Substitutions in a minibinder against HNS binding protein

The target is HNS binding protein: MGINKQFRVTFDVTATMSNEQEQEFLKELKELAKGPRNPRQDNILVQALTFGPEGAIVAILKDGLRKSIKDLGREVNSSELTIRFAPAEVRVKS

The starting binder is: SARARFLHRRFIWLLEILAYRLNLADHSDAQFAEIRHAFRQLLKRNAPFASKRIIETFVSKIRRPRAKRVIEEFLDKNPELVPEKALLQ

A model of the two together, with the target as the first chain:
């Protein structure tokens, strides 16, 4: 067993939408609602209905950040250092 | 105000999204439980705009009989969520 260290990284993200951007987003959700959907897409609609458009944005960002962080973890691995990223946790701040 | 009018339109669009979801397929009992929860939250978040006229229009757009009954029964059991007139109609 070699060196094994764990780190926690926390940072704030600000996502803003103008009324116009929110209107366009809702149009996209409405088009999404008109046809068949995979489970991820359906969850986006459920979050929008339950928590408002903010809920849909959180679901989208959570998936995107998880994928990006996982990809970064693979990019920084080497024969000398194994790095693993936990799934990103995304919360709407009150 | 401009913000209130935008939020009113947003509520209408979210109802349309829900109607499309209800009309696309038959849903299981578990899915209807999820739908009722989402609808309750939608009505609560948008209480100033949830007039009887708007909700009746939404219900009229539901084409699947079981989905319509589920929504109608929910509304009958929760009349406080749809007052006679919305506060900011």
């Amino acid at each position: 067993m070699g060196i094994n260290k764990q780190f926690r990284v926390t940072f704030d993200v600000t996502a803003t939408m103008s009324n116009e951007q929110e209107q366009e987003f809702l149009k996209e959700l409405k088009e999404l609602a008109k046809g068949p959907r995979n489970p991820r897409q359906d969850n986006i609609l459920v979050q929008a209905l339950t928590f408002g458009p903010e809920g849909a944005i959180v679901a989208i960002l959570k998936d995107g950040l998880r994928k990006s962080i996982k990809d970064l973890g693979r990019e920084v691995n080497s024969s000398e250092l194994t790095i693993r990223f936990a799934p990103a946790e995304v919360r709407v701040k009150s | 105000s401009a913000r209130a009018r935008f939020l009113h339109r947003r509520f209408i669009w979210l109802l349309e999204i829900l109607a499309y979801r209800l009309n696309l397929a038959d849903h299981s009992d578990a899915q209807f439980a999820e739908i009722r929860h989402a609808f309750r939250q939608l009505l609560k978040r948008n209480a100033p705009f949830a007039s009887k006229r708007i909700i009746e229009t939404f219900v009229s757009k539901i084409r699947r009989p079981r989905a319509k009954r589920v929504i109608e029964e929910f509304l009958d059991k929760n009349p406080e969520l749809v007052p006679e007139k919305a506060l900011l109609q």

Nothing here is measured in a lab: the structures are computed, and every effect is judged from the predicted interface.

1. Q: Leu24, on the binder's first helix, rests against target Gly35. Is serine in place of Leu24 likely to hurt the interaction? A: No, it is predicted to help greatly, and this mutant becomes the incumbent, the design to beat. Ser24 hydrogen-bonds to target Arg37, and binder Leu14 gains contact with target Leu26. A small polar side chain probably suits the loop around that arginine better than a greasy one.

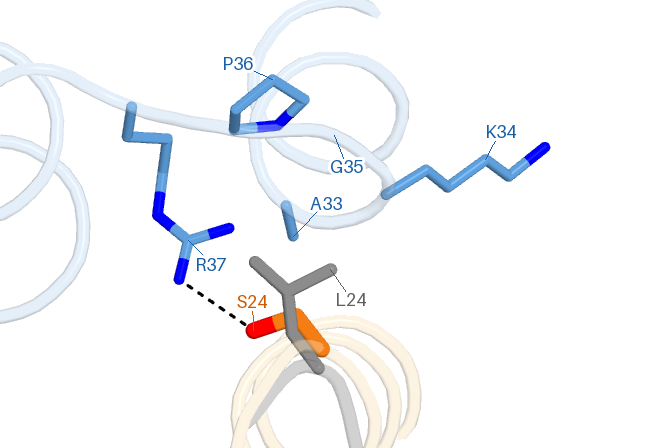
Serine (orange) in place of Leu24 (gray), with target Ala33, Lys34, Gly35, Pro36 and Arg37 in blue. Each close-up shows one of several predicted models, with close polar atoms joined by dashes; only those that persist from model to model count as bonds in the text.

2. Q: Leu14, also on the first helix, touches target Leu26 and Leu49. How does a binder with lysine in place of Leu14 compare with the incumbent? A: It is predicted to bind far more weakly and is set aside. No reliable bound arrangement emerges, so its contacts cannot be read. Burying a charge between leucines is the likely cost.

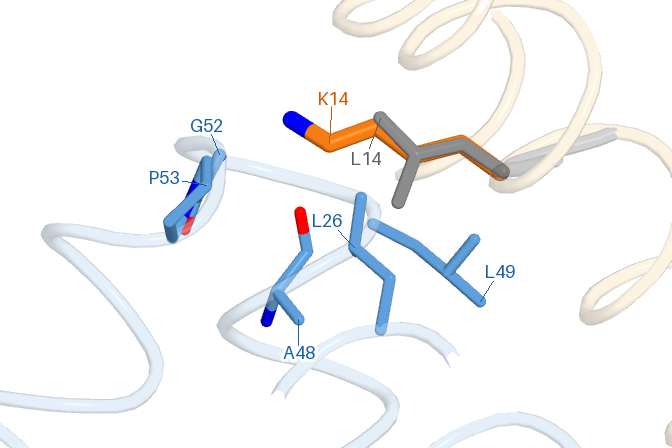
Lysine in place of Leu14, overlaid on the earlier design's pose, with target Leu26, Ala48 and Leu49.

3. Q: First-helix Ile17 nestles against target Leu29, Lys30 and Leu49. What happens to binding with tryptophan in place of Ile17? A: Predicted binding deteriorates sharply, so isoleucine stays. The mutant cannot be placed on the target with confidence. Its double ring is probably too bulky for the space that isoleucine fills.

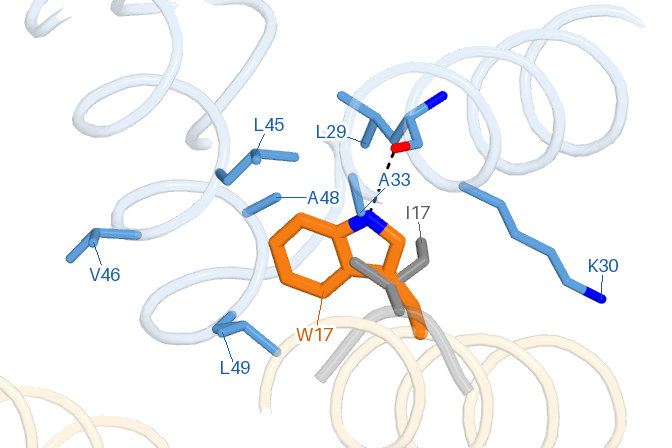
Tryptophan in place of Ile17, with target residues including Leu29, Lys30 and Leu49.

4. Q: First-helix Tyr20 lies along target Lys30, Ala33 and Lys34, while Ala38, on the binder's second helix, meets target Thr50. Can we order phenylalanine in place of Tyr20 and leucine in place of Ala38 without losing binding? A: Yes, binding is expected to hold about steady, though neither substitution is carried forward. Phe20 keeps the same partners, and Leu38 reaches target Val46 and Leu49 instead of Thr50. The tyrosine hydroxyl seems dispensable, unless the two substitutions offset each other.

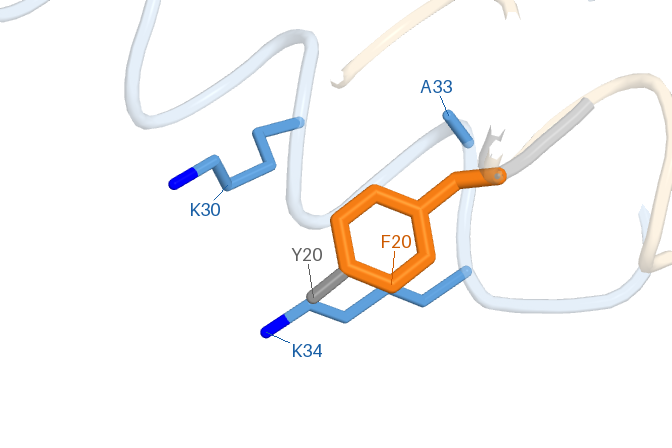
Phenylalanine in place of Tyr20, beside target Lys30, Ala33 and Lys34.

5. Q: First-helix Arg10 forms a salt bridge with target Glu22 and leans on target Leu26 and Pro53. How does binding shift, if at all, with isoleucine in place of Arg10? A: It shifts downward in the prediction, and arginine stays. Ile10 retains both nonpolar partners but cannot pair with the glutamate, which suggests that the salt bridge matters.

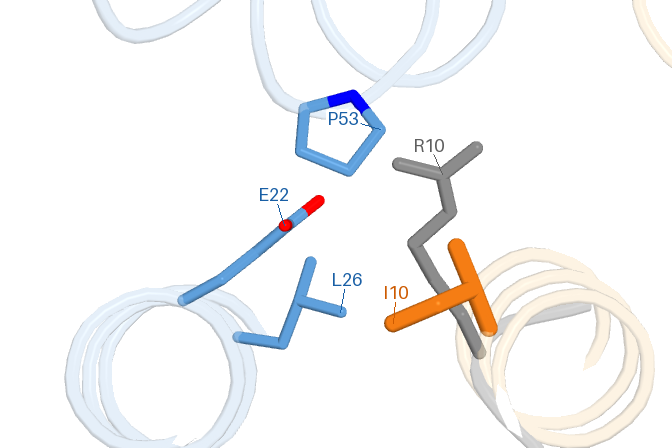
Isoleucine in place of Arg10, with target Glu22, Leu26 and Pro53.

6. Q: On the first helix, Arg9 only grazes target Gln23, and Tyr20 still covers target Lys30, Ala33 and Lys34. Are aspartate in place of Arg9 and glutamate in place of Tyr20 likely to hurt the interaction? A: No, they are predicted to help, and both enter the incumbent. Asp9 makes no lasting target contact, while Glu20 keeps tyrosine's neighbours. Making the binder less positive may suit this lysine-bearing surface, but neither substitution can be credited alone.

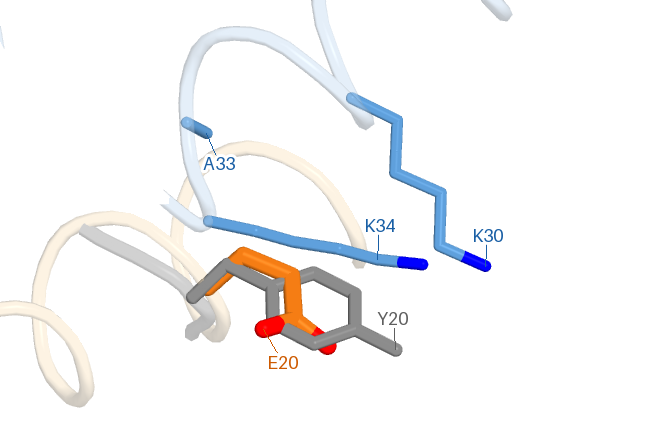
Glutamate in place of Tyr20, beside target Lys30, Ala33 and Lys34.

7. Q: Second-helix Leu42 just brushes target Leu49. How does a binder with tryptophan in place of Leu42 compare with the incumbent? A: Its modelled binding is much weaker, and it is dropped. Trp42 presses against target Leu49, but binder Gln41 loses touch with target Thr50. The large ring may disturb how the second helix sits.

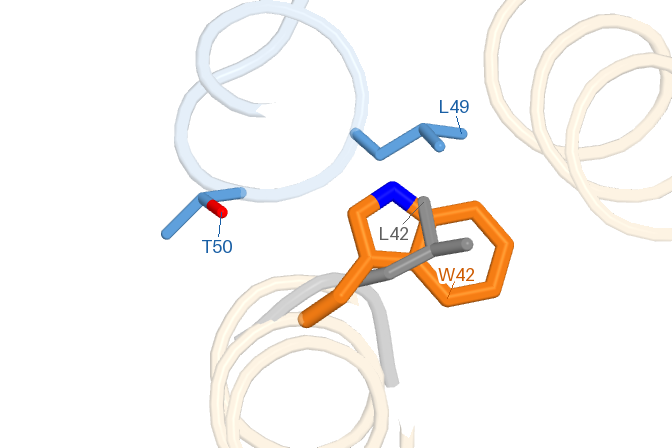
Tryptophan in place of Leu42, with target Leu49 and Thr50.

8. Q: First-helix Arg21 makes a salt bridge with target Asp42 but also lies near the positive target Arg37. What happens with glutamate in place of Arg21? A: Predicted binding deteriorates, so arginine remains. Glu21 touches target Leu45 but puts a negative charge beside the aspartate. Turning that attraction into repulsion apparently outweighs any relief from removing one of two neighbouring positive charges.

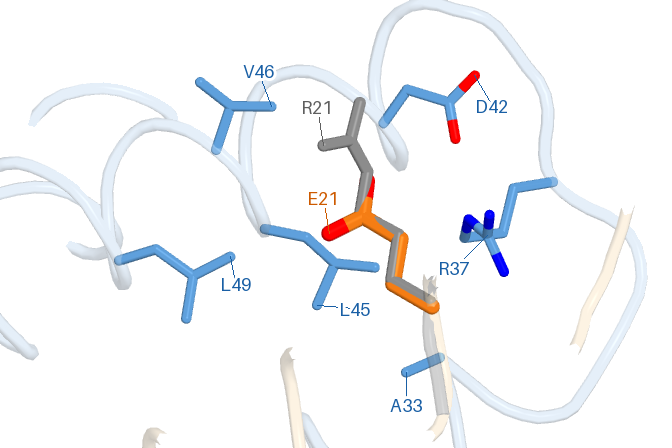
Glutamate in place of Arg21, with target residues including Arg37, Asp42 and Leu45.

9. Q: First-helix Leu18 sits against target Leu49, which binder Leu42 only skims. Can we order tyrosine in place of Leu18 and alanine in place of Leu42 without losing binding? A: No, binding is expected to drop steeply, and the incumbent stands. Tyr18 contacts target Leu45, Val46 and Leu49 and hydrogen-bonds to the Val46 backbone. Ala42 meets target Leu49, while binder Ile17 loses it. The new contacts may come at the expense of fit, though the blame cannot be divided between the substitutions.

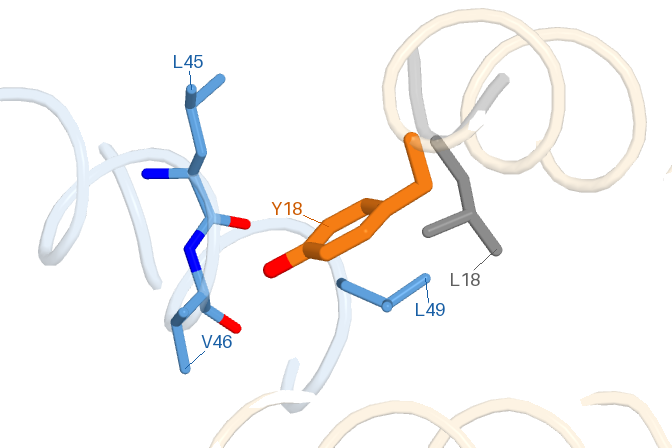
Tyrosine in place of Leu18, with target Leu45, Val46 and Leu49.

10. Q: In the incumbent, Leu14 only lightly touches target Leu26, Ala48 and Leu49. How does binding shift, if at all, with serine in place of Leu14? A: Computed binding shifts far downward, and leucine stays. Ser14 merely grazes target Leu49, binder Trp13 rearranges its contacts, and binder Phe6 leaves target Asn19 and Glu22. Together with the lysine mutant, this suggests that nonpolar bulk here helps seat the helix, however light its direct contacts.

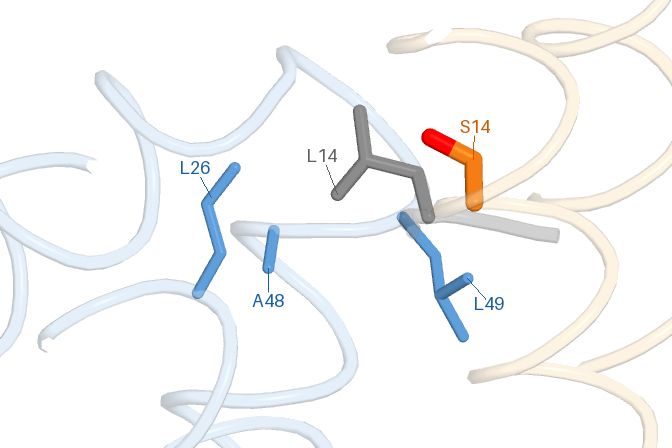
Serine in place of Leu14, with target Leu26, Ala48 and Leu49.

11. Q: First-helix Phe6 rests on target Asn19 and Glu22, and binder Glu20 on target Lys30, Ala33 and Lys34. Are lysine in place of Phe6 and tryptophan in place of Glu20 likely to hurt the interaction? A: Yes, they are predicted to hurt it, and neither is kept. Lys6 hydrogen-bonds to target Asn19 and forms a salt bridge with Glu22, while Trp20 keeps glutamate's partners. However, binder Ile17 loses target Leu26 and Leu49. These contacts do not reveal which substitution is responsible.

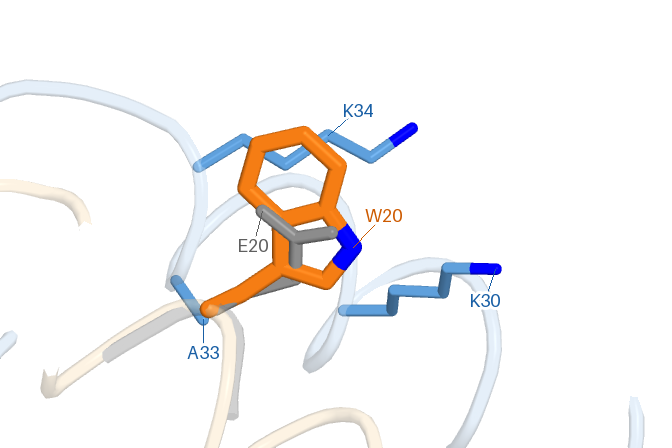
Tryptophan in place of Glu20, beside target Lys30, Ala33 and Lys34.

12. Q: Binder Glu20 still lies against target Lys30, Ala33 and Lys34. How does a mutant with only glutamine in place of Glu20 compare with the incumbent? A: It is predicted to bind far more weakly, so glutamate remains. Gln20 keeps target Ala33 and Lys34 but loses Lys30. The side chains are similar in shape, so the cause may be an attraction to the lysines that is lost with nothing to replace it.

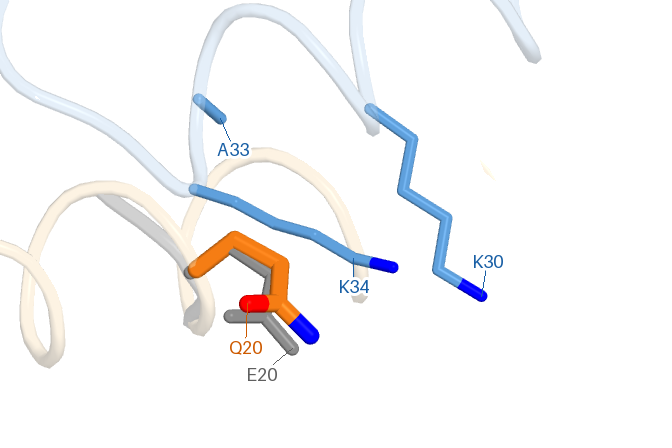
Glutamine in place of Glu20, beside target Lys30, Ala33 and Lys34.

13. Q: Back on the second helix, Leu42 scarcely reaches target Leu49. What happens when the binder carries threonine in place of Leu42? A: Modelled binding deteriorates, and the incumbent stays. Thr42 hydrogen-bonds to the backbone of target Leu49, but binder Ile17 loses its contact with that residue. Leucine may support the local packing in a way that a short polar side chain cannot.

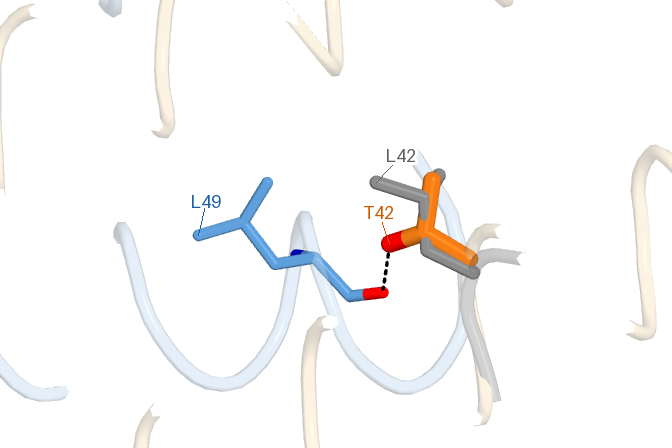
Threonine in place of Leu42, with target Leu49.

14. Q: Binder Phe6 lies against target Asn19 and Glu22. Can we order arginine in place of Phe6 without losing binding? A: Yes, predicted binding holds roughly steady, and the incumbent is retained. Arg6 hydrogen-bonds to target Asn19. Elsewhere, binder Ile17 loses target Leu26 and Leu49, and the hydrogen bond to target Arg37 passes from binder Ser24 to the backbone of binder Asp26. Gains and losses may roughly cancel.

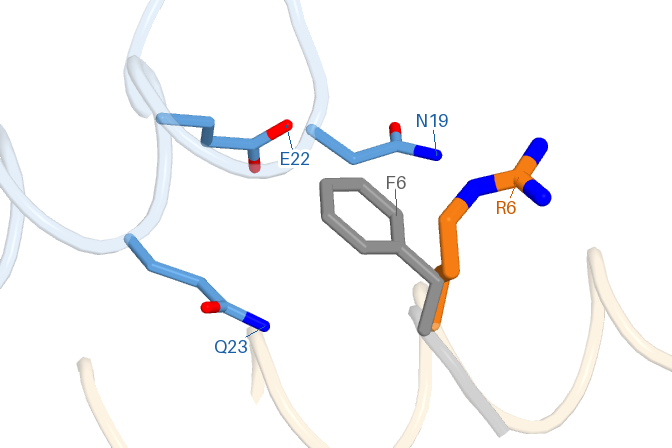
Arginine in place of Phe6, with target Asn19, Glu22 and Gln23.

15. Q: Binder Leu18 contacts target Leu49. How does binding shift, if at all, with valine in place of Leu18? A: It shifts steeply downward in the prediction, so leucine is kept. Val18 still meets target Leu49, while binder Leu14 and Arg21 settle against target Leu26 and Leu45, respectively. The contacts do not explain the drop, although valine's shorter reach and lower preference for helices could contribute.

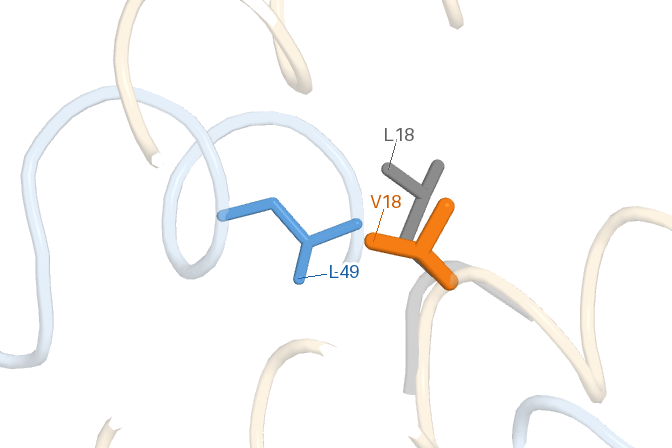
Valine in place of Leu18, with target Leu49.

16. Q: Binder Leu42 has only its glancing contact with target Leu49. How does a mutant with phenylalanine in place of Leu42 compare with the incumbent? A: It is expected to bind much more weakly and is discarded. No trustworthy bound structure emerges. Since tryptophan and threonine also fare poorly, leucine's size and shape probably matter here, perhaps for holding the binder's helices together.

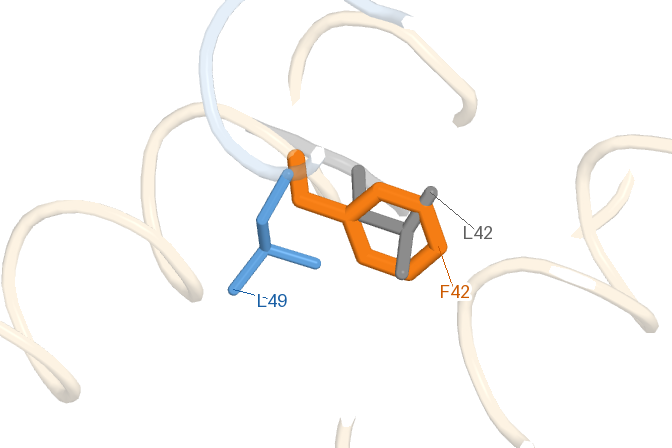
Phenylalanine in place of Leu42, with target Leu49.

17. Q: First-helix Trp13 spreads over target Leu26, Lys27 and Lys30. What happens with methionine in place of Trp13? A: Predicted binding improves, and this mutant becomes the incumbent. Met13 touches only target Leu26, while binder Arg21 gains contact with target Leu45. A slimmer, flexible side chain may let the helix settle more comfortably, even though it covers less of the target.

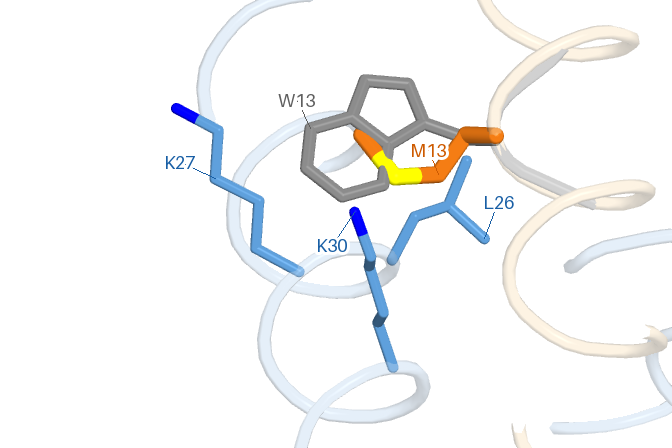
Methionine in place of Trp13, with target Leu26, Lys27 and Lys30.

18. Q: Binder Glu20 now rests on target Ala33 and Lys34. Can we order asparagine in place of Glu20 without losing binding? A: Yes, binding is expected to stay about level, and the incumbent keeps its glutamate. Asn20 retains both partners and hydrogen-bonds to the backbone of target Lys30. That bond may compensate for the missing charge, though the comparison with glutamine is imperfect because the binder now carries Met13.

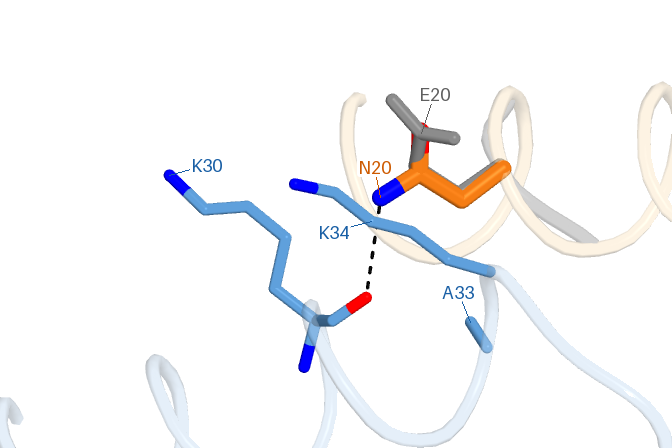
Asparagine in place of Glu20, beside target Lys30, Ala33 and Lys34.

The best design carries Asp9, Met13, Glu20 and Ser24. Its interface is confidently modelled, and it is predicted to bind far better than the start. Its sequence is: SARARFLHDRFIMLLEILAERLNSADHSDAQFAEIRHAFRQLLKRNAPFASKRIIETFVSKIRRPRAKRVIEEFLDKNPELVPEKALLQ

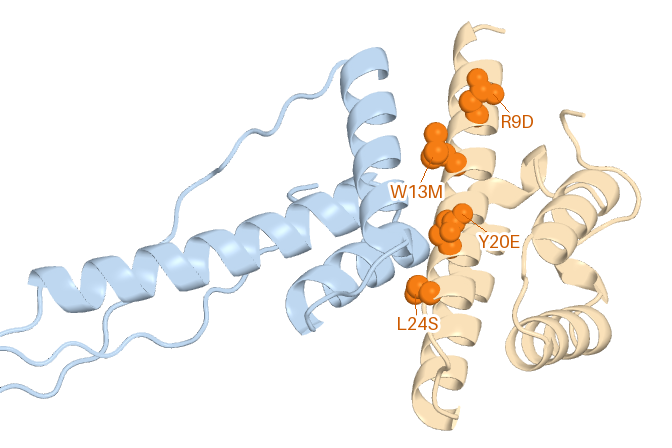
The whole final complex, with the target pale blue, the binder pale orange and the side chains that differ from the start as orange spheres.

So what does this target want from a binder? The predictions favor medium-sized nonpolar side chains against target Leu26, Leu29 and Leu49, supplied by binder Met13, Leu14, Ile17 and Leu18, with Leu42 probably in support. Around them, they favor complementary charges: binder Arg10 with target Glu22, and binder Arg21 with target Asp42. Binder Glu16 pairs with target Lys30, and binder Gln41 and Arg45 meet target Thr50, though these positions are untested.

The predictions also favor a small hydrogen-bonding residue at binder position 24 and glutamate or asparagine at 20, while position 6 accepts phenylalanine or arginine. They disfavor polar residues at 14, large rings at 17 or 42, valine at 18, threonine at 42, glutamine at 20, and breaking either tested salt bridge. Extra contacts alone do not ensure better predicted binding.